# A nanobody against a plasmid stabilization protein

We began with a nanobody of 121 residues that had no well-defined place on its target, a plasmid stabilization protein from Planctomycetota. Every structure and outcome here is a computer prediction, and none was measured at the bench.

The target sequence was: MTYTVVWKPAAEDELARMWTDAADRAAVTAAANDIDRLLGSSPHDQGESRSGAVRVMFLHPLGVFFHTEDEDRIVSVLRVWRVT

The starting nanobody was: QVQLQESGGGLVQAGGSLRLSCAASGRTDDINRMGWFRQAPGKEREFVAAISLLFRFTNYADSVKGRFTISRDNAKNTVYLQMNSLKPEDTAVYYCAARVLGESPDEYRYWGQGTQVTVSS

Predicted structure:
């Protein structure tokens, strides 16, 4: 039941930049790690369908777009941004 | 400037194990990711594994998943690659690499000199 979560290079870089500039670095780190954990265990329980196989998930202060490939048990995090 | 020093390579029989180490020294504050690449003779360098230094993310190439484990020791600025169930096709020079925060996401800026891993049948 475990999925491999892959943060695409662009998404990881966006996350690192947000963390660098954040006043609330601990919150950003906690949210990123929780997103990684949740997507690894139960990606279909997370977020809402957006377009095709792409889903959106929010975990304050972050939002992500992700895509799940069930045959390979891979979840790809495509983008990350800060929610207001 | 960052220097990367690999160690732990050698000759091992198929099915065996090796543990590679990569110590980072110098100005390490800006490094956000460290990883391992390998290059067999006549082939392009390929990604093996990487670990985030800011988060708990790890990534593996499909060919090594379940057999290799990347880890780090924050106190020593050292990254390890535990290689189990080694196969002859794992034979290569293994390079440690480090990515700088704020640089191109596709590029690792610093590279070690490499350590030879040879797996005999």
């Amino acid at each position: 039941m475990t999925y491999t979560v892959v943060w695409k290079p662009a998404a990881e870089d966006e996350l690192a930049r947000m963390w660098t500039d954040a006043a609330d670095r601990a919150a950003v780190t906690a949210a990123a790690n929780d997103i990684d954990r949740l997507l690894g265990s139960s990606p279909h329980d997370q977020g809402e369908s957006r377009s095709g196989a792409v889903r959106v998930m929010f975990l304050h202060p972050l939002g992500v777009f992700f895509h799940t490939e069930d045959e390979d048990r891979i979840v790809s995090v495509l983008r990350v941004w800060r929610v207001t | 400037q960052v220097q990367l020093q690999e160690s732990g390579g050698g000759l091992v029989q198929a099915g065996g194990s090796l543990r590679l180490s990569c110590a980072a020294s110098g100005r390490t504050d800006d490094i956000n990711r460290m990883g391992w690449f390998r290059q067999a003779p006549g082939k392009e360098r390929e990604f093996v594994a990487a670990i985030s230094l800011l988060f708990r993310f790890t990534n593996y190439a499909d060919s090594v998943k379940g057999r290799f484990t990347i880890s780090r020791d924050n106190a020593k600025n050292t990254v390890y690659l535990q290689m189990n169930s080694l196969k002859p096709e794992d034979t290569a020079v293994y390079y440690c690499a480090a990515r700088v925060l704020g640089e191109s996401p596709d590029e690792y800026r610093y590279w070690g000199q490499g350590t030879q891993v040879t797996v005999s049948s």

We numbered each chain sequentially, without an antibody numbering scheme. At each step a script changed the incumbent, meaning the best design so far, and the variant was compared with it.

## The binder's three loops

The first step made Leu54Lys and Arg56Gly in CDR2 and Pro105Glu in CDR3. With these present, the binder's hold was predicted to loosen. Two nonpolar side chains had become charged and an arginine was gone, but neither design had a reliable placement from which to read a cause.

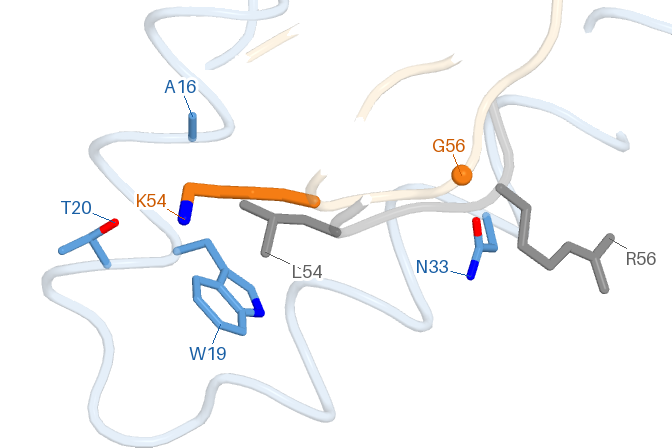
Leu54Lys and Arg56Gly are shown with target Ala16, Trp19, Thr20 and Asn33, with old side chains in gray, new ones in orange and target residues in blue. Dashes in these pictures mark polar contacts in a single prediction; the text follows the consensus of the predictions, so the two can differ.

Next came Phe57Tyr in CDR2 and Gly102Tyr in CDR3, and the modelled complex weakened. One added a hydroxyl, the other put a ring on a flexible stretch of backbone, and the binder still found no definite site.

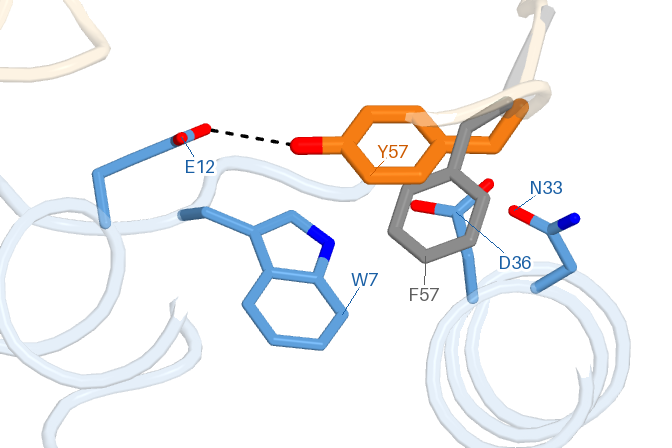
Phe57Tyr is shown with target Trp7, Glu12, Asn33 and Asp36, the old binder laid onto the new pose.

For Arg33Asn in CDR1, with Phe57Leu and Asn59Gly in CDR2, the model expected binding to fall. All three made side chains smaller, though there were no trustworthy contacts to tell us whether that mattered.

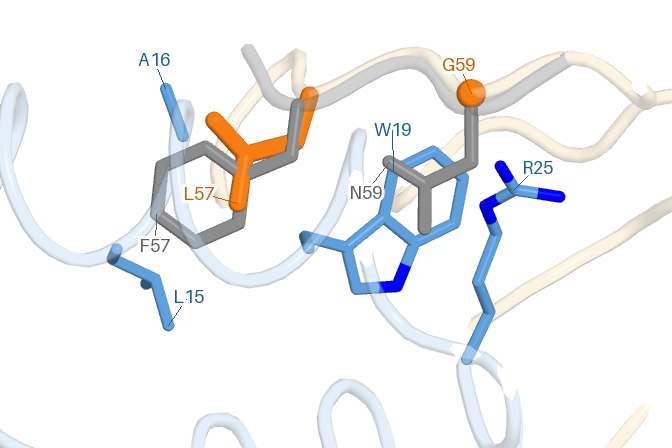
Phe57Leu and Asn59Gly are shown with target Leu15, Ala16, Trp19 and Arg25, the old binder laid onto the new pose.

The variant with Arg99Phe and Leu101Glu, both in CDR3, was predicted to bind less tightly than the incumbent. The loop had lost a positive charge and gained a negative one, and its placement remained uncertain.

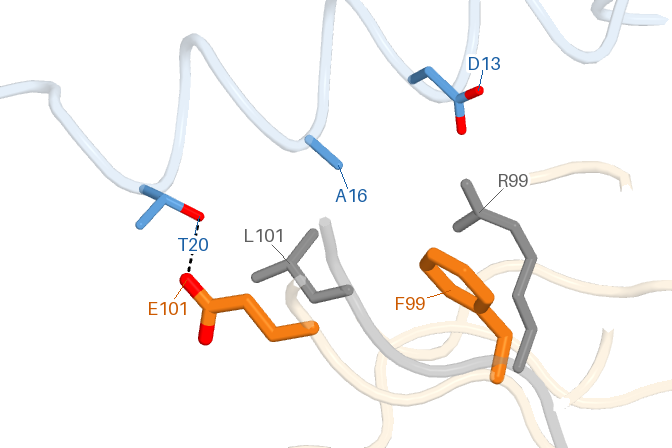
Leu101Glu and Arg99Phe are shown with target Asp13, Ala16 and Thr20.

Then we had Leu54Ala and Phe55Leu, whose computed effect on binding was unfavorable. They trimmed hydrophobic surface from CDR2 without settling the binder anywhere, so the starting design remained the incumbent.

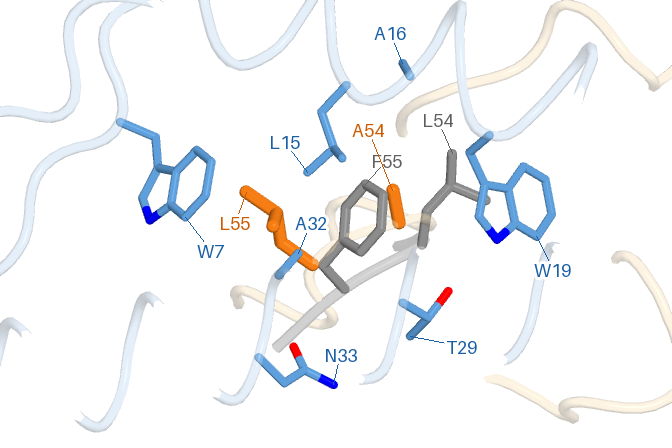
Phe55Leu and Leu54Ala are shown with target Trp7, Leu15, Ala16, Trp19, Thr29, Ala32 and Asn33.

Provided Asn32Val in CDR1 and Leu54Tyr in CDR2 were present, the binder's hold was predicted to tighten greatly. For the first time we had a pose worth reading. Binder Val32 rested against target Glu12, and binder Tyr54 lay on target Ala16 and Trp19. A broad ring suits a patch made of a methyl group and an indole, while valine can cover the carbon stem of a glutamate. Either change, or both, may have anchored the binder, and the pair went into the new incumbent.

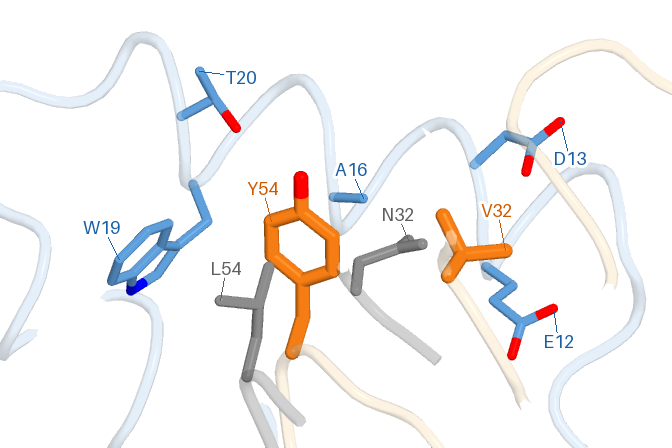
Leu54Tyr and Asn32Val are shown with target Glu12, Asp13, Ala16, Trp19 and Thr20.

## The target's helical face

Owing to Arg33Leu and Arg99Tyr, the predicted complex weakened sharply. In the incumbent, binder Arg33 had leaned on target Glu12 and formed a salt bridge with it. Binder Arg99 had paired with target Glu12 and Asp13, while covering Pro9 and hydrogen bonding to its backbone. Leucine and tyrosine cannot balance those acids, which probably explains why the variant lost its defined pose.

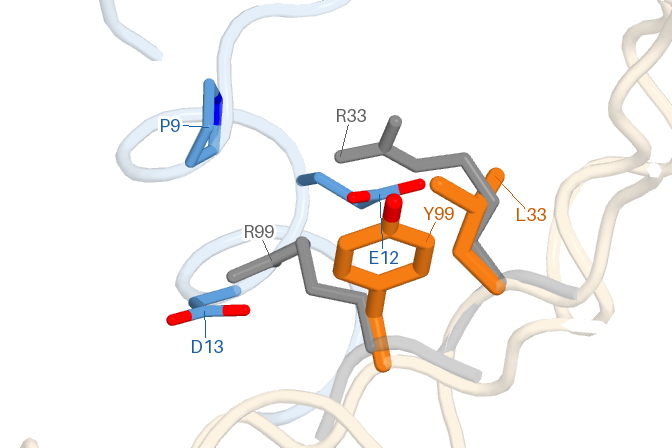
Arg99Tyr and Arg33Leu are shown with target Pro9, Glu12 and Asp13, the variant laid onto the earlier design's pose.

For Phe55Tyr with Pro105Glu, the model expected binding to fall steeply. Binder Phe55 had nestled among target Leu15, Trp19, Thr29 and Ala32, and binder Pro105 had rested on target Pro9. Afterwards the binder could not be placed with confidence. A hydroxyl can be costly in such a nonpolar recess, but this step alone could not separate that from the loss of the proline.

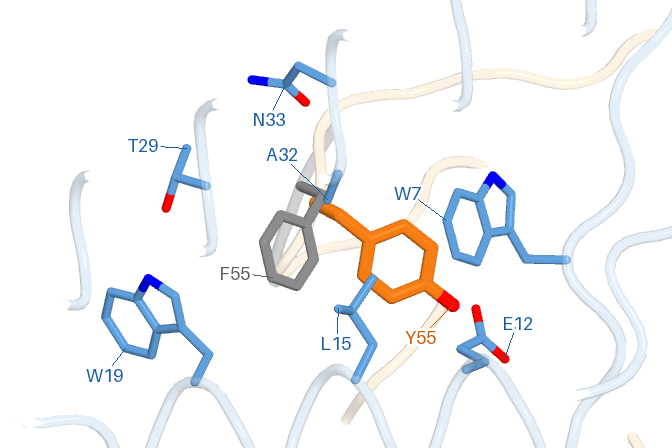
Phe55Tyr is shown with target Trp7, Glu12, Leu15, Trp19, Thr29, Ala32 and Asn33, the variant laid onto the earlier design's pose.

The variant carrying Tyr54Asn, Phe57Val and, in CDR3, Asp106Thr was predicted to bind far less tightly than the incumbent. Binder Tyr54 had covered target Ala16 and Trp19, binder Phe57 had spanned target Trp7, Leu15, Ala32 and Asp36, and binder Asp106 had only grazed target Pro9. The pose dissolved, most plausibly because two large rings had given way to side chains too short to cover those surfaces.

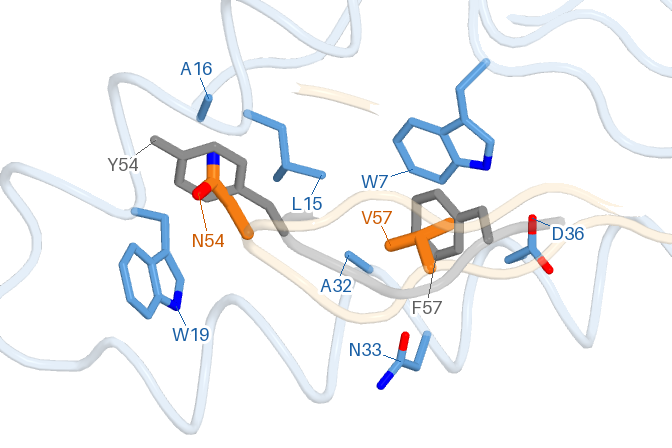
Phe57Val and Tyr54Asn are shown with target Trp7, Leu15, Ala16, Trp19, Ala32, Asn33 and Asp36.

## The target's strand and the neighboring helices

We turned to Arg33Lys, Asn59Tyr and Leu101Met, and the computed effect was unfavorable. Binder Lys33 kept the packing and salt bridge with target Glu12. Binder Met101 kept leucine's contacts with target Asp13 and Arg17 and added Ala16. Binder Asn59, however, had hydrogen bonded to the backbone of target Val5, whereas tyrosine merely brushed Val5, Val6, Trp7 and Glu12. That lost bond was the most visible suspect.

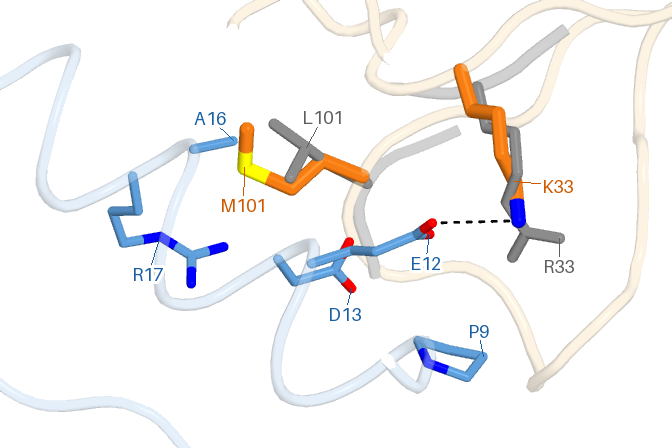
Leu101Met and Arg33Lys are shown with target Pro9, Glu12, Asp13, Ala16 and Arg17.

With Asn59Phe and Leu101Ile present, the binder's hold was predicted to loosen greatly, and no dependable pose survived. A phenylalanine side chain cannot replace the hydrogen bond to target Val5. Isoleucine branches closer to the backbone than leucine and may also have fitted differently against target Asp13 and Arg17.

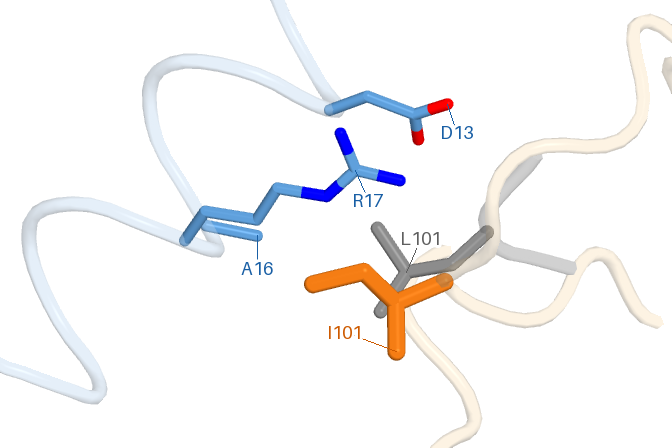
Leu101Ile is shown with target Asp13, Ala16 and Arg17.

Owing to Phe55Ser and Phe57Tyr, the modelled complex became much weaker, and the binder shifted. Binder Ser55 touched only target Trp7, leaving the recess that phenylalanine had filled. Binder Tyr57 lay on target Val6 and Trp7, having lost Leu15, Ala32 and Asp36.

Elsewhere, binder Tyr54, Arg56 and Lys76 gained contacts with target Leu15, Asp36 and Trp19, respectively. But binder Val32 and Arg33 no longer packed against target Glu12, and the bond to target Val5 broke. The two phenylalanines had apparently helped keep the whole interface in register.

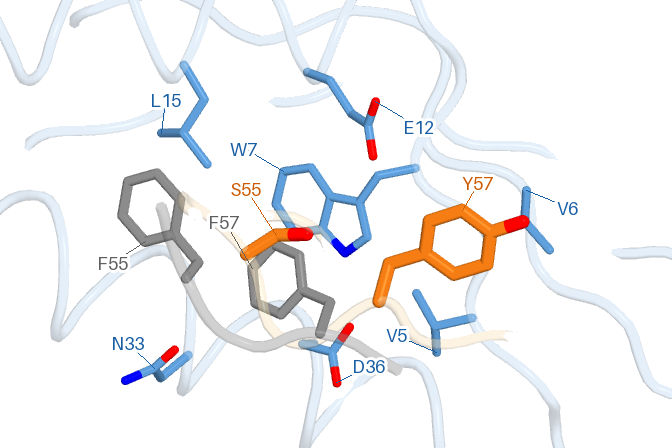
Phe57Tyr and Phe55Ser are shown with target Val5, Val6, Trp7, Glu12, Leu15, Asn33 and Asp36.

For Asp29Ser in CDR1 and Leu101Pro in CDR3, the model expected binding to rise substantially. Binder position 29 made no lasting contact before or after, and binder Pro101 kept leucine's contact with target Asp13 while giving up Arg17. The contacts therefore did not explain the gain. Proline may have steadied the loop, or removing an aspartate may have eased the approach to an acidic face. Both changes were carried forward.

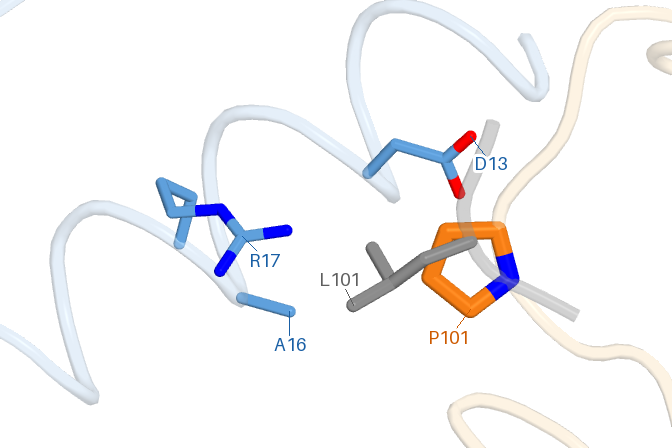
Leu101Pro is shown with target Asp13, Ala16 and Arg17.

The variant with Arg56Thr and Asn59Leu was predicted to bind less tightly than this new incumbent. Binder Thr56 preserved arginine's packing and backbone hydrogen bond with target Asn33, and even added a further hydrogen bond to it. Binder Leu59 traded the bond to target Val5 for nonpolar contact with Val6. Once again, a design lacking Asn59 had lost, suggesting that the strand's backbone wanted a polar partner.

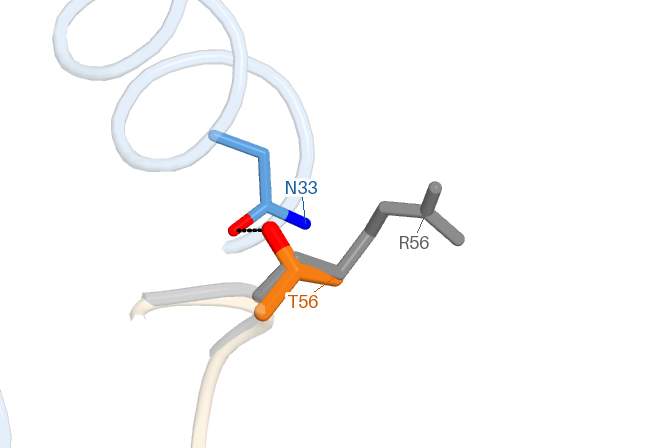
Arg56Thr is shown with target Asn33.

## The CDR3 loop

Next were Glu103Asp and Ser104Pro, with a computed effect that was strongly unfavorable. Neither binder position touched the target consistently, before or after. Yet binder Arg99 lost its salt bridge to target Glu12 and binder Val32 lost its contact there, although binder Ser52 gained a hydrogen bond to that glutamate. We could infer that reshaping the loop had disturbed contacts some way off.

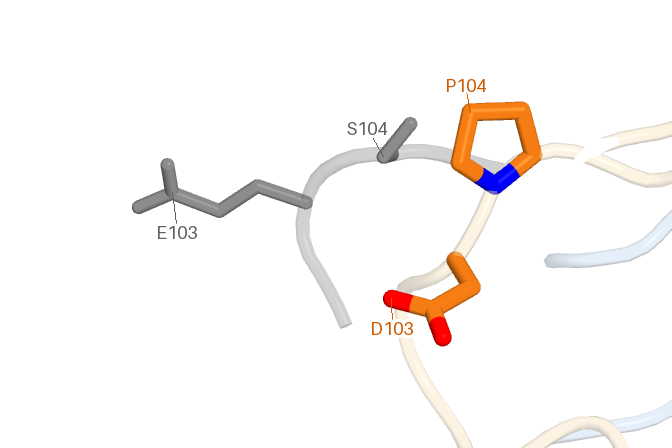
Glu103Asp and Ser104Pro are shown with the old binder laid onto the new pose and no target residue near enough to draw.

With Val100Ala, Pro101Lys and Pro105Glu present, the binder's hold was predicted to tighten, and this variant became the incumbent. Binder position 100 had no persistent contact in either form. Binder Lys101 only skimmed target Asp13 and Ala16, where proline had pressed on Asp13, and binder Glu105 touched target Pro9 more lightly than proline had.

Those thinner contacts did not account for the improvement. A positive charge near Asp13 might have helped, though no salt bridge from the lysine appeared. Since Pro105Glu was tolerated here, Phe55Tyr became the likelier cause of the earlier loss when the two were paired.

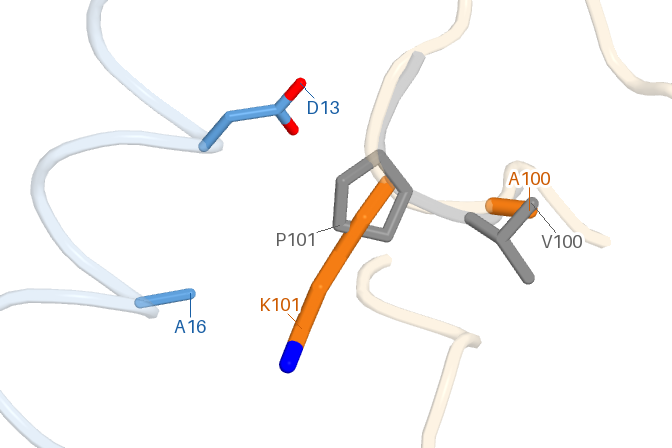
Pro101Lys and Val100Ala are shown with target Asp13 and Ala16.

## What this target wants from a binder

That last incumbent was the best design overall, with a confidently modelled interface and far better predicted binding than the start. It carried Asp29Ser, Asn32Val, Leu54Tyr, Val100Ala, Leu101Lys and Pro105Glu.

Its sequence was: QVQLQESGGGLVQAGGSLRLSCAASGRTSDIVRMGWFRQAPGKEREFVAAISLYFRFTNYADSVKGRFTISRDNAKNTVYLQMNSLKPEDTAVYYCAARAKGESEDEYRYWGQGTQVTVSS

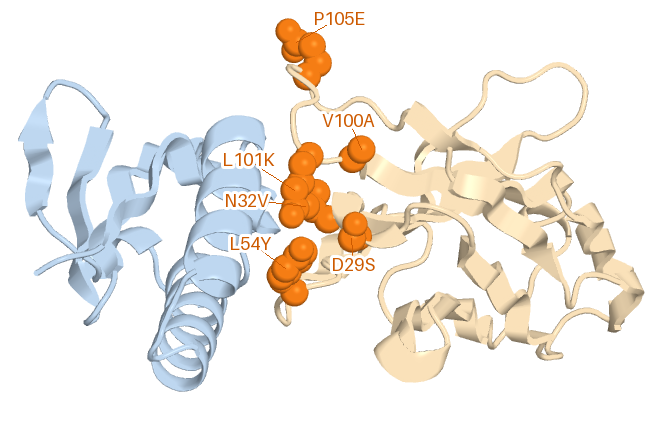
The whole final complex is shown with the target in pale blue, the binder in pale orange and side chains that differ from the start as orange spheres.

Because changes always came in groups, our lessons about single positions remained inferences. The predictions favored an aromatic CDR2 against the target's nonpolar patch: binder Tyr54 on target Ala16 and Trp19, Phe55 among Leu15, Trp19, Thr29 and Ala32, and Phe57 across Trp7, Leu15, Ala32 and Asp36.

They also favored positive charge facing target Glu12 and Asp13, supplied by binder Arg33 and Arg99, with a small nonpolar Val32 alongside. A short amide at binder position 59 suited the backbone of target Val5. The backbones of binder Arg56 and Gly102 bonded to target Asn33 and Asp13, respectively, and binder Asp106 rested on target Pro9. Binder position 101 accepted side chains as different as proline and lysine.

The predictions argued against shrinking the three rings, adding hydroxyls to the two phenylalanines, neutralizing the arginines at 33 and 99, or replacing Asn59 with a bulky or nonpolar residue. They also urged care at binder positions 103 and 104, where changes away from the target's surface came with a large loss in predicted binding.